# Tracing side-chain changes in a minibinder for a DUF3037 protein

The target, a DUF3037 domain-containing protein: MTRLPYQYVVLRCVPRAEREEFVNVGIVLRSQAADHLEAAFAVDAARVRALAPDLDLDELDAALQTVCDVASGREGGGLPRLGDDGRRFGWLSAPRSTVVRPGPVHSGLTDDPAAEVQRLLDRLVR

The starting design, an 89-residue minibinder: SRRERFRRVIGSLERMAEYGIRNPSLSPEGRARAEAQLEYARALFEELVQDASEVRNAFREIAEFFPPDDPELRRLAAEFDRHFREVFQ

A model of the two together, with the target as the first chain:
Amino acid sequence: MTRLPYQYVVLRCVPRAEREEFVNVGIVLRSQAADHLEAAFAVDAARVRALAPDLDLDELDAALQTVCDVASGREGGGLPRLGDDGRRFGWLSAPRSTVVRPGPVHSGLTDDPAAEVQRLLDRLVR
Amino acid sequence: SRRERFRRVIGSLERMAEYGIRNPSLSPEGRARAEAQLEYARALFEELVQDASEVRNAFREIAEFFPPDDPELRRLAAEFDRHFREVFQ
């Protein structure tokens, strides 16, 4: 049984970086072997509000939309021009000081990357 | 050839993972990671995933479980760096 290598990051909502607190809100997964790049989100509004009662949820939504656009290969309109999924994953997994930030890059093996995204979302975000 | 050089950088990842597996000082979590990373390194070669960032991160994920001043880790890191440069420079 052949399983394919992949990398992923957990996306974090970080309202105030100096407090070192966050809520996991999504997953970005890349498997070069499977030609797969996917972002998926599960935002728990109650947990986000408990952490940051005055967080601008429109700002959070906009940040997640940018992640989705980049992961789907959309360019222009203020989005970075990255050209290929390797560079897109690189951008999505790079440290940033925005309200949505990636955690560390992790690796794994799967026979179904799409199912793996959902499994990781269930285990690590929901 | 580039394939032969890639075999060598993957070999260095495998040796690092094997060191982790046999190192009694690693936590159970660290040993489990080393076992997983050995399998992962083999999959990288089988699929010829010649991506610099993916290979670099594979090394980092193993290395994080060792004390930063471990002399054998330092030697393995130097070996990895040599072979990494042969492929990605």
């Amino acid at each position: 049984m052949t399983r394919l290598p992949y990398q992923y990051v957990v996306l974090r909502c970080v309202p105030r970086a100096e407090r070192e607190e966050f809520v996991n809100v999504g997953i970005v997964l890349r498997s070069q072997a499977a030609d797969h790049l996917e972002a998926a989100f599960a935002v728990d509004a109650a947990r986000v509000r408990a952490l940051a009662p005055d967080l601008d949820l429109d700002e959070l939504d906009a940040a997640l939309q940018t992640v989705c656009d980049v992961a789907s290969g959309r360019e222009g309109g203020g989005l970075p021009r990255l050209g290929d999924d390797g560079r897109r994953f690189g951008w999505l997994s790079a440290p940033r000081s925005t309200v949505v930030r990636p955690g560390p890059v992790h690796s794994g093996l799967t026979d179904d990357p799409a199912a793996e995204v959902q499994r990781l979302l269930d285990r690590l975000v929901r | 050839s580039r394939r032969e050089r890639f075999r060598r950088v993957i070999g260095s990842l495998e040796r690092m993972a094997e060191y982790g597996i046999r190192n009694p000082s690693l936590s159970p979590e660290g040993r489990a990671r080393a076992e997983a990373q050995l399998e992962y390194a083999r999959a990288l070669f089988e699929e010829l995933v010649q991506d610099a960032s993916e290979v670099r991160n594979a090394f980092r994920e193993i290395a994080e479980f060792f004390p930063p001043d471990d002399p054998e880790l330092r030697r393995l890191a130097a070996e990895f760096d040599r072979h990494f440069r042969e492929v990605f420079q």

The site lay mostly on two target strands, one carrying Leu4, Pro5 and Gln7, the other running from His106 to Leu109. Target Val105 sat in the adjoining loop, and Gln32 and Ala33 in a helical segment. The binder's second helix covered both strands, with its Tyr40, Ala43, Leu44 and Glu47 gathered around target Pro5. The following loop met target Gln32, and the third helix reached target Gln7 and the stretch from Val105 to Ser107.

Each variant was made from the best design so far, called the template. All structures and changes in binding described here were predicted by computation, and none was measured.

## V49D

Replacing binder Val49 with aspartate had a strongly negative predicted effect. The valine, in the loop after the second helix, had rested against target Gln32, and the variant could not be placed reliably on the target. Aspartate is costly to pull out of water, so a charge probably suited this packing position poorly.

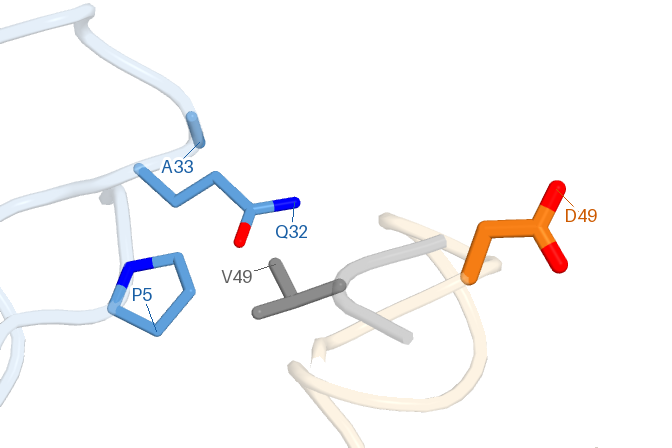
V49D laid onto the earlier pose, with the old side chain in gray, the new one in orange and target Pro5, Gln32 and Ala33 in blue. Dashes in these pictures mark polar contacts in a single prediction; the text follows the consensus of the predictions, so the two can differ.

## R33H and D51Y

For R33H in the second helix together with D51Y in the loop, the predicted effect was sharply negative. Binder Arg33 had only grazed target Ser107, as Asp51 had target Gln32, yet no dependable binding arrangement emerged. Such faint contacts did not explain the loss, and neither change was tested alone.

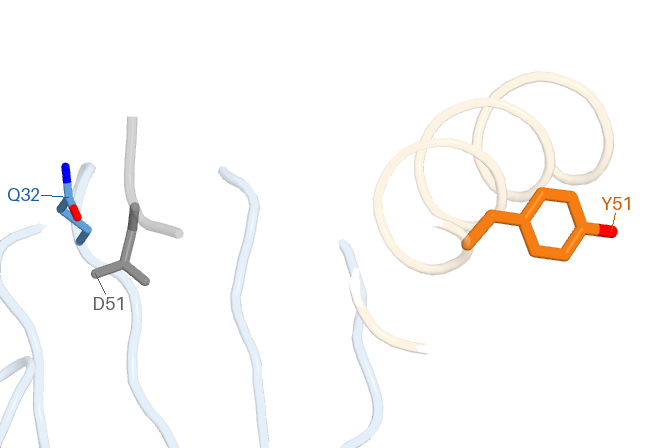
D51Y laid onto the earlier pose, beside target Gln32.

## R60M and E61Q

Pairing R60M with E61Q in the third helix gave a large negative predicted effect. Binder Arg60 had hydrogen-bonded to the backbone of target Val105, while Glu61 lay against target His106 and bonded to the backbone and side chain of Ser107. Methionine cannot donate arginine's hydrogen bond and glutamine lacks glutamate's charge, so either might explain why the variant's placement became uncertain.

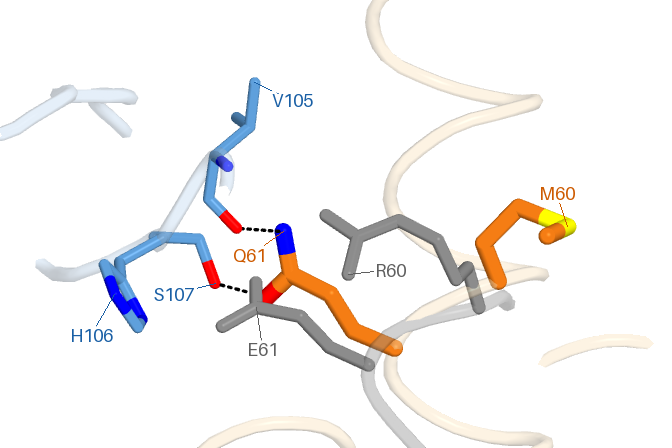
R60M and E61Q with target Val105, His106 and Ser107.

## E54G

The predicted effect of E54G was strongly negative. Binder Glu54, in the third helix, had leaned on target Gln7, and with glycine the complex was no longer well defined. Glycine removes the side chain and tends to loosen helices, both plausible costs here.

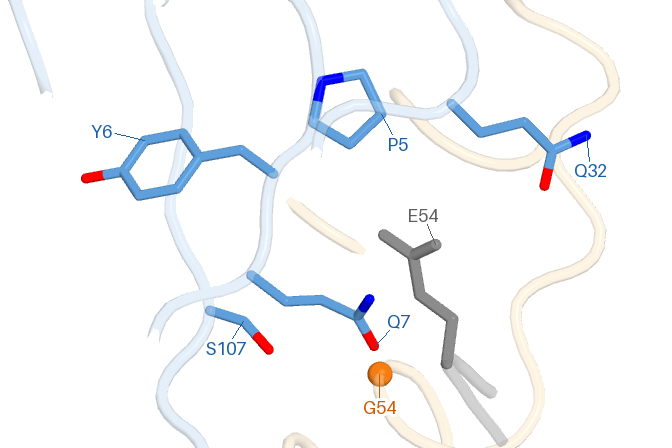
E54G with target Pro5, Tyr6, Gln7, Gln32 and Ser107.

## Q37N

Shortening binder Gln37 to asparagine had a steeply negative predicted effect. The glutamine had reached from the second helix to hydrogen-bond with target Ser107, whereas the variant found no convincing position. Asparagine keeps the amide but has less reach and is less comfortable in a helix, and either may have mattered.

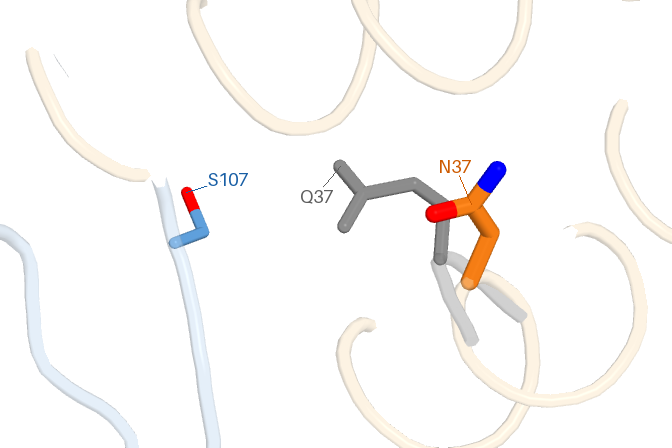
Q37N beside target Ser107.

## A43W and D51L

With A43W in the second helix and D51L in the loop, the predicted effect was heavily negative. Binder Ala43 had sat against target Pro5, while Asp51 only skimmed target Gln32. The variant's docking was uncertain. Tryptophan may have been too large for alanine's space, though the loop change could also have contributed.

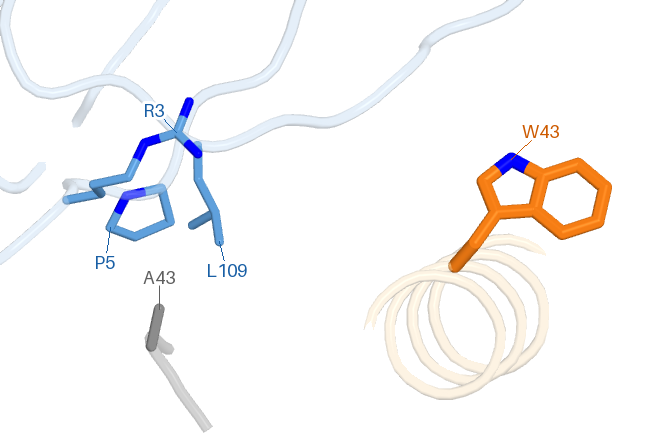
A43W laid onto the earlier pose, with target Arg3, Pro5 and Leu109.

## V9L and E47Y

V9L and E47Y together had a positive predicted effect, and this variant became the template. Binder position 9, in the first helix, made no lasting target contact before or after. In the second helix, Tyr47 kept glutamate's contacts with target Leu4, Pro5 and Ala33, spread onto Met1, Thr2 and Arg3, and hydrogen-bonded to the Thr2 backbone.

Binder Glu46 also gained packing and hydrogen bonding with target Thr2, while Glu61 slipped off target His106. Tyrosine's broad ring and polar tip plausibly suited the start of the target chain, although a contribution from Leu9 within the binder could not be excluded.

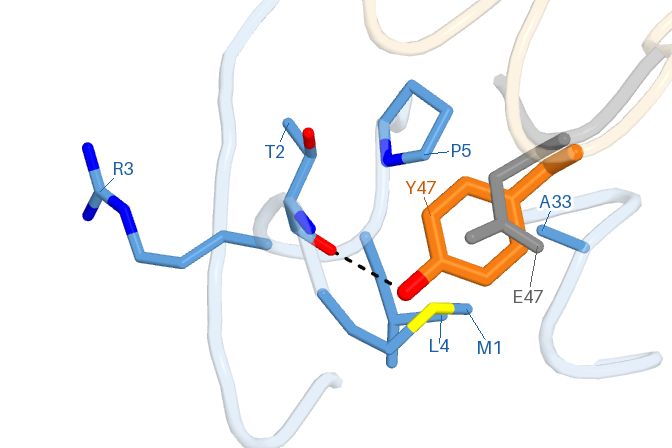
E47Y with target Met1, Thr2, Arg3, Leu4, Pro5 and Ala33.

## E46Q and D51K

A strongly negative predicted effect followed from E46Q with D51K. In the new template, binder Asp51 formed a salt bridge with target Arg30. Lysine touched target Gln32 but put a positive charge beside that arginine. Binder Gln46 still engaged target Thr2, though without the bond to its backbone. Charge repulsion seemed the likelier culprit, but it was not isolated, and a new salt bridge from binder Glu39 to target Arg3 did not compensate.

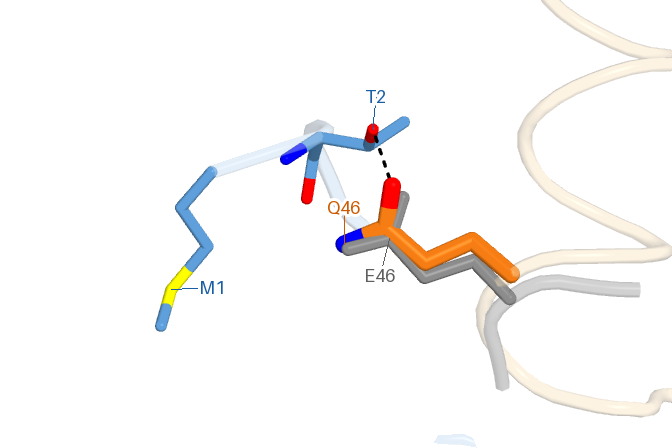
E46Q with target Met1 and Thr2.

## R60V and E61R

The predicted effect of R60V plus E61R was negative by a wide margin. Binder Val60 lost arginine's bond to the backbone of target Val105. Arg61 merely brushed target Val105 and His106, where glutamate had bonded to Ser107. The pair removed a hydrogen-bond donor and replaced an acceptor with a donor, which probably spoiled the match to this strand.

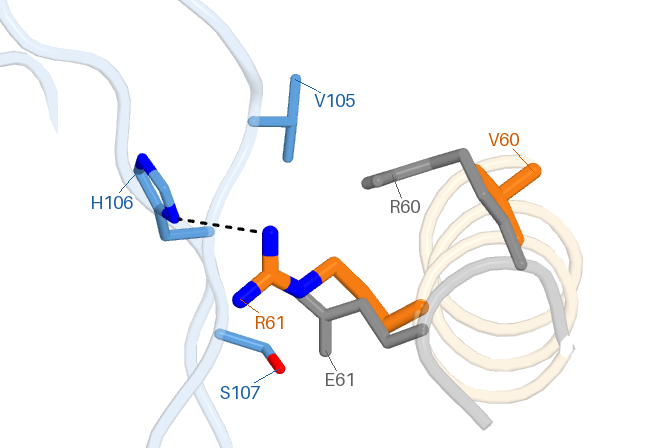
R60V and E61R with target Val105, His106 and Ser107.

## L48P

Proline in place of binder Leu48 had a sharply negative predicted effect. This loop residue had only lightly touched target Gln32, and proline made no consistent contact. Nearby, binder Glu46 and Tyr47 each lost hydrogen bonding to target Thr2, although Glu61 regained target His106. Proline's constrained backbone may have distorted the end of the second helix.

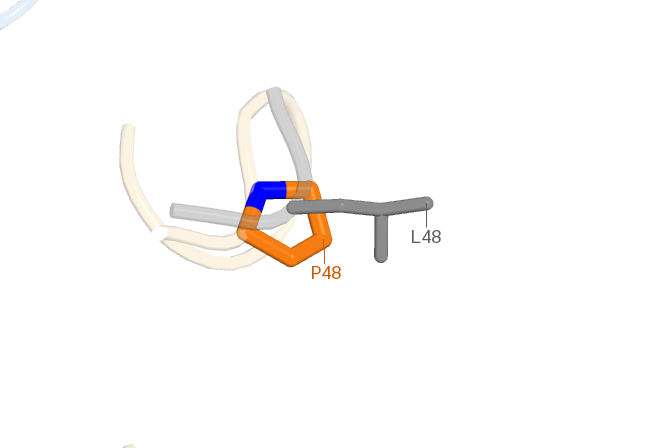
L48P, with no target residue close enough to be drawn.

## N57R

For N57R, in the third helix, the predicted effect was strongly negative. Arginine lay against target Val105 just as asparagine had, but binder Arg60 lost its bond to the Val105 backbone and Glu61 its bond to target Ser107. A long, positive side chain one turn from Arg60 may have crowded or repelled it.

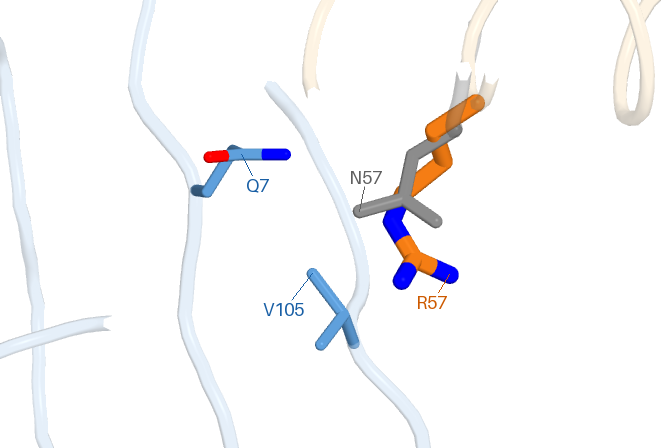
N57R with target Gln7 and Val105.

## E54F

The predicted effect of E54F was positive, and the change joined V9L and E47Y in the template. Where binder Glu54 had met only target Gln7, phenylalanine nestled among Tyr6, Gln7, Arg30, Ser31 and Gln32. Binder Tyr40 gained a hydrogen bond to the backbone of target Tyr6, and Ser53 bonded to target Gln7 through both backbone and side chain.

Alongside the glycine result, this suggested a space that rewarded filling. Even polar residues such as arginine and glutamine offer carbon-rich stems for a ring to rest on.

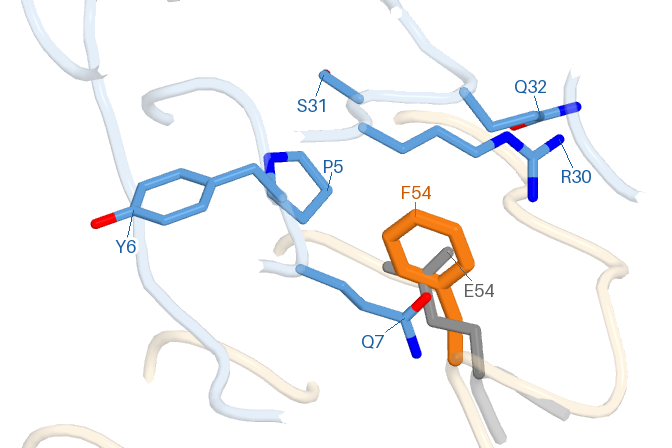
E54F with target Pro5, Tyr6, Gln7, Arg30, Ser31 and Gln32.

## R60W and E61N

Combining R60W with E61N had a negative predicted effect. Binder Trp60 made no stable contact to replace arginine's bond to target Val105. Asn61 kept a bond to the side chain of target Ser107 but not its backbone, and binder Asn57 came away from target Val105. Bulk apparently could not substitute for well-placed polar groups, though the two changes were not separated.

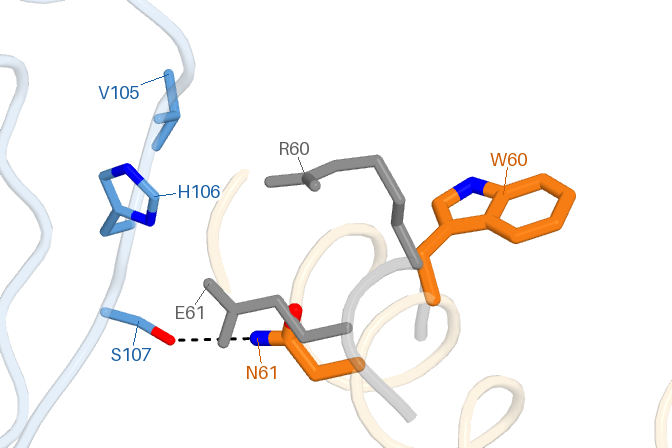
R60W and E61N with target Val105, His106 and Ser107.

## S25A

S25A had an essentially neutral predicted effect, so the template kept its serine. Neither residue at this binder loop position held any regular contact with the target. Elsewhere, binder Glu61 settled against target Ser107 and Glu46 lost its bond to the backbone of target Thr2, with little apparent net consequence.

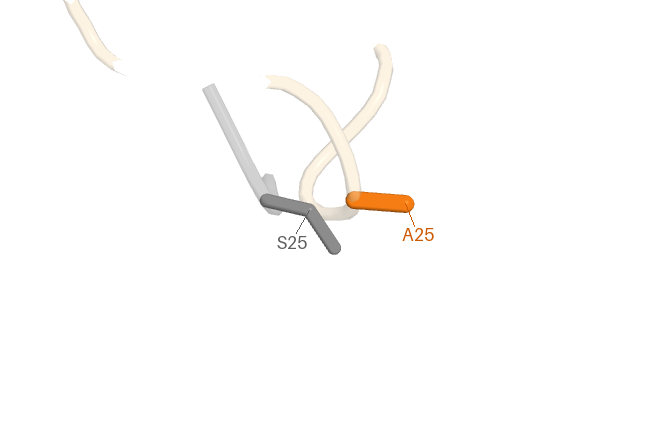
S25A, with the old binder laid onto the new pose and no target residue near enough to be drawn.

## Q37S and A43P

Together, Q37S and A43P produced a large negative predicted effect. In this template, binder Gln37 only just reached target Ser107, while Ala43 still sat against target Pro5. The variant had no trustworthy placement. Proline probably disrupted the second helix, since it cannot donate a backbone hydrogen bond, but the serine's share remained unknown.

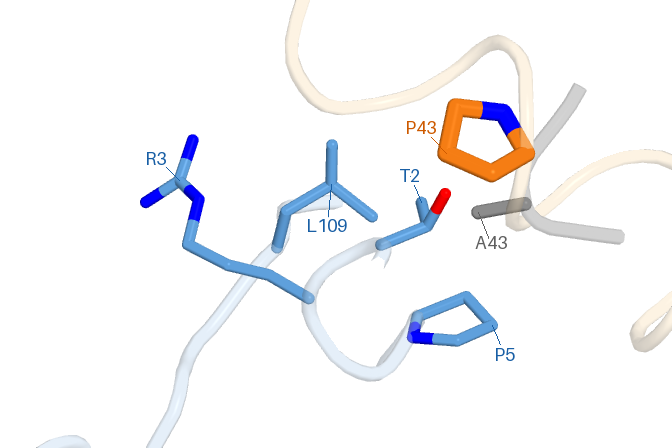
A43P laid onto the earlier pose, with target Thr2, Arg3, Pro5 and Leu109.

## N57R with Phe54 in place

On the template carrying Phe54, the predicted effect of N57R was negative. Binder Arg57 kept the contact with target Val105, but binder Glu46, Arg60 and Glu61 lost their bonds to the backbones of target Thr2, Val105 and Ser107, respectively. On both templates, arginine seemed to do its harm by unsettling other residues.

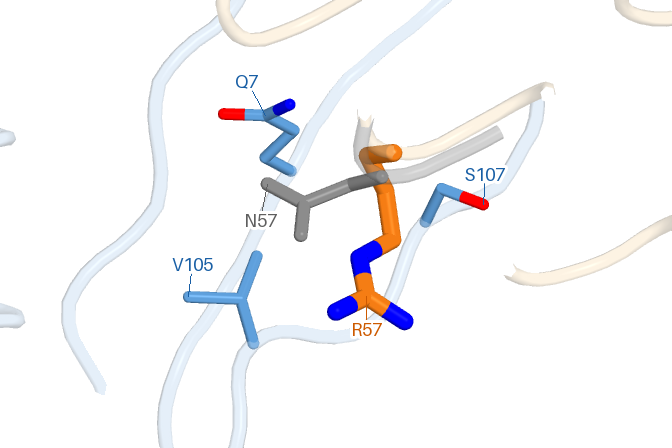
N57R with target Gln7, Val105 and Ser107.

## E46I and V49T

E46I with V49T gave a positive predicted effect, and both were carried forward. Binder Ile46 stayed against target Thr2 while giving up glutamate's hydrogen bonds, suggesting that those were dispensable. Thr49 preserved the contact with target Gln32, and the backbone of binder Asp51 gained a bond to that same residue. Unlike aspartate, threonine is uncharged and keeps valine's branched shape, which may explain its fit. Neither change could be credited alone.

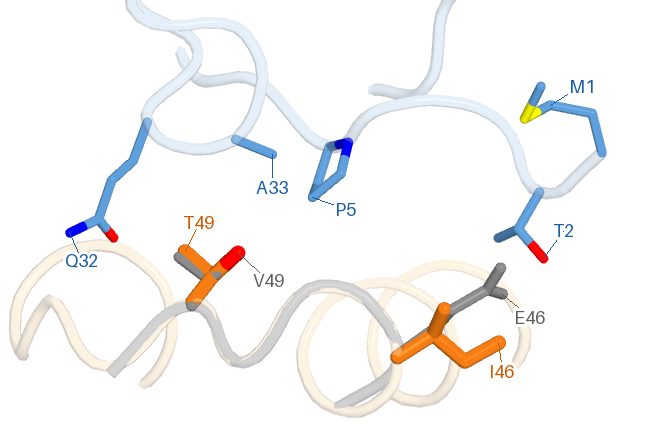
E46I and V49T with target Met1, Thr2, Pro5, Gln32 and Ala33.

## The design with V9L, E46I, E47Y, V49T and E54F

The best design overall: SRRERFRRLIGSLERMAEYGIRNPSLSPEGRARAEAQLEYARALFIYLTQDASFVRNAFREIAEFFPPDDPELRRLAAEFDRHFREVFQ

Its predicted binding was far better than that of the starting design, and its interface was modelled with confidence.

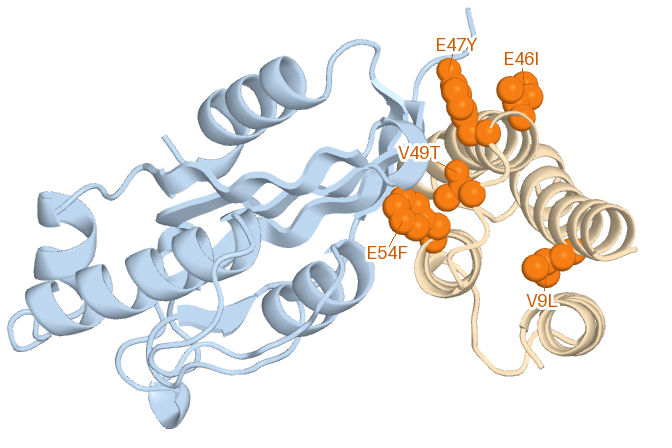
The whole final complex, with the target in pale blue, the binder in pale orange and the side chains that differ from the start as orange spheres.

## What this target wants from a binder

The predictions favored aromatic rings at binder positions 40, 47 and 54: Tyr40 spanning both strands, Tyr47 covering the start of the target chain, and Phe54 between target Gln7 and Gln32. Small Ala43 and nonpolar Leu44 completed the packing around target Pro5, with Ile46 against target Thr2. Position 49 suited an uncharged, branched residue.

Around that core, they favored matched polar partners: acidic binder Glu39 and Asp51 opposite target Arg3 and Arg30, and binder Ser53 at target Gln7. Binder Asn57 and Arg60 were best kept at target Val105, as were Gln37 and Glu61 at target Ser107.

Among single changes to the binder, the predictions disfavored asparagine at 37, proline at 48, aspartate at 49, glycine at 54 and arginine at 57. Paired changes argued, less directly, against tryptophan or proline at 43, a positive charge at 51, and replacing Arg60 and Glu61 together.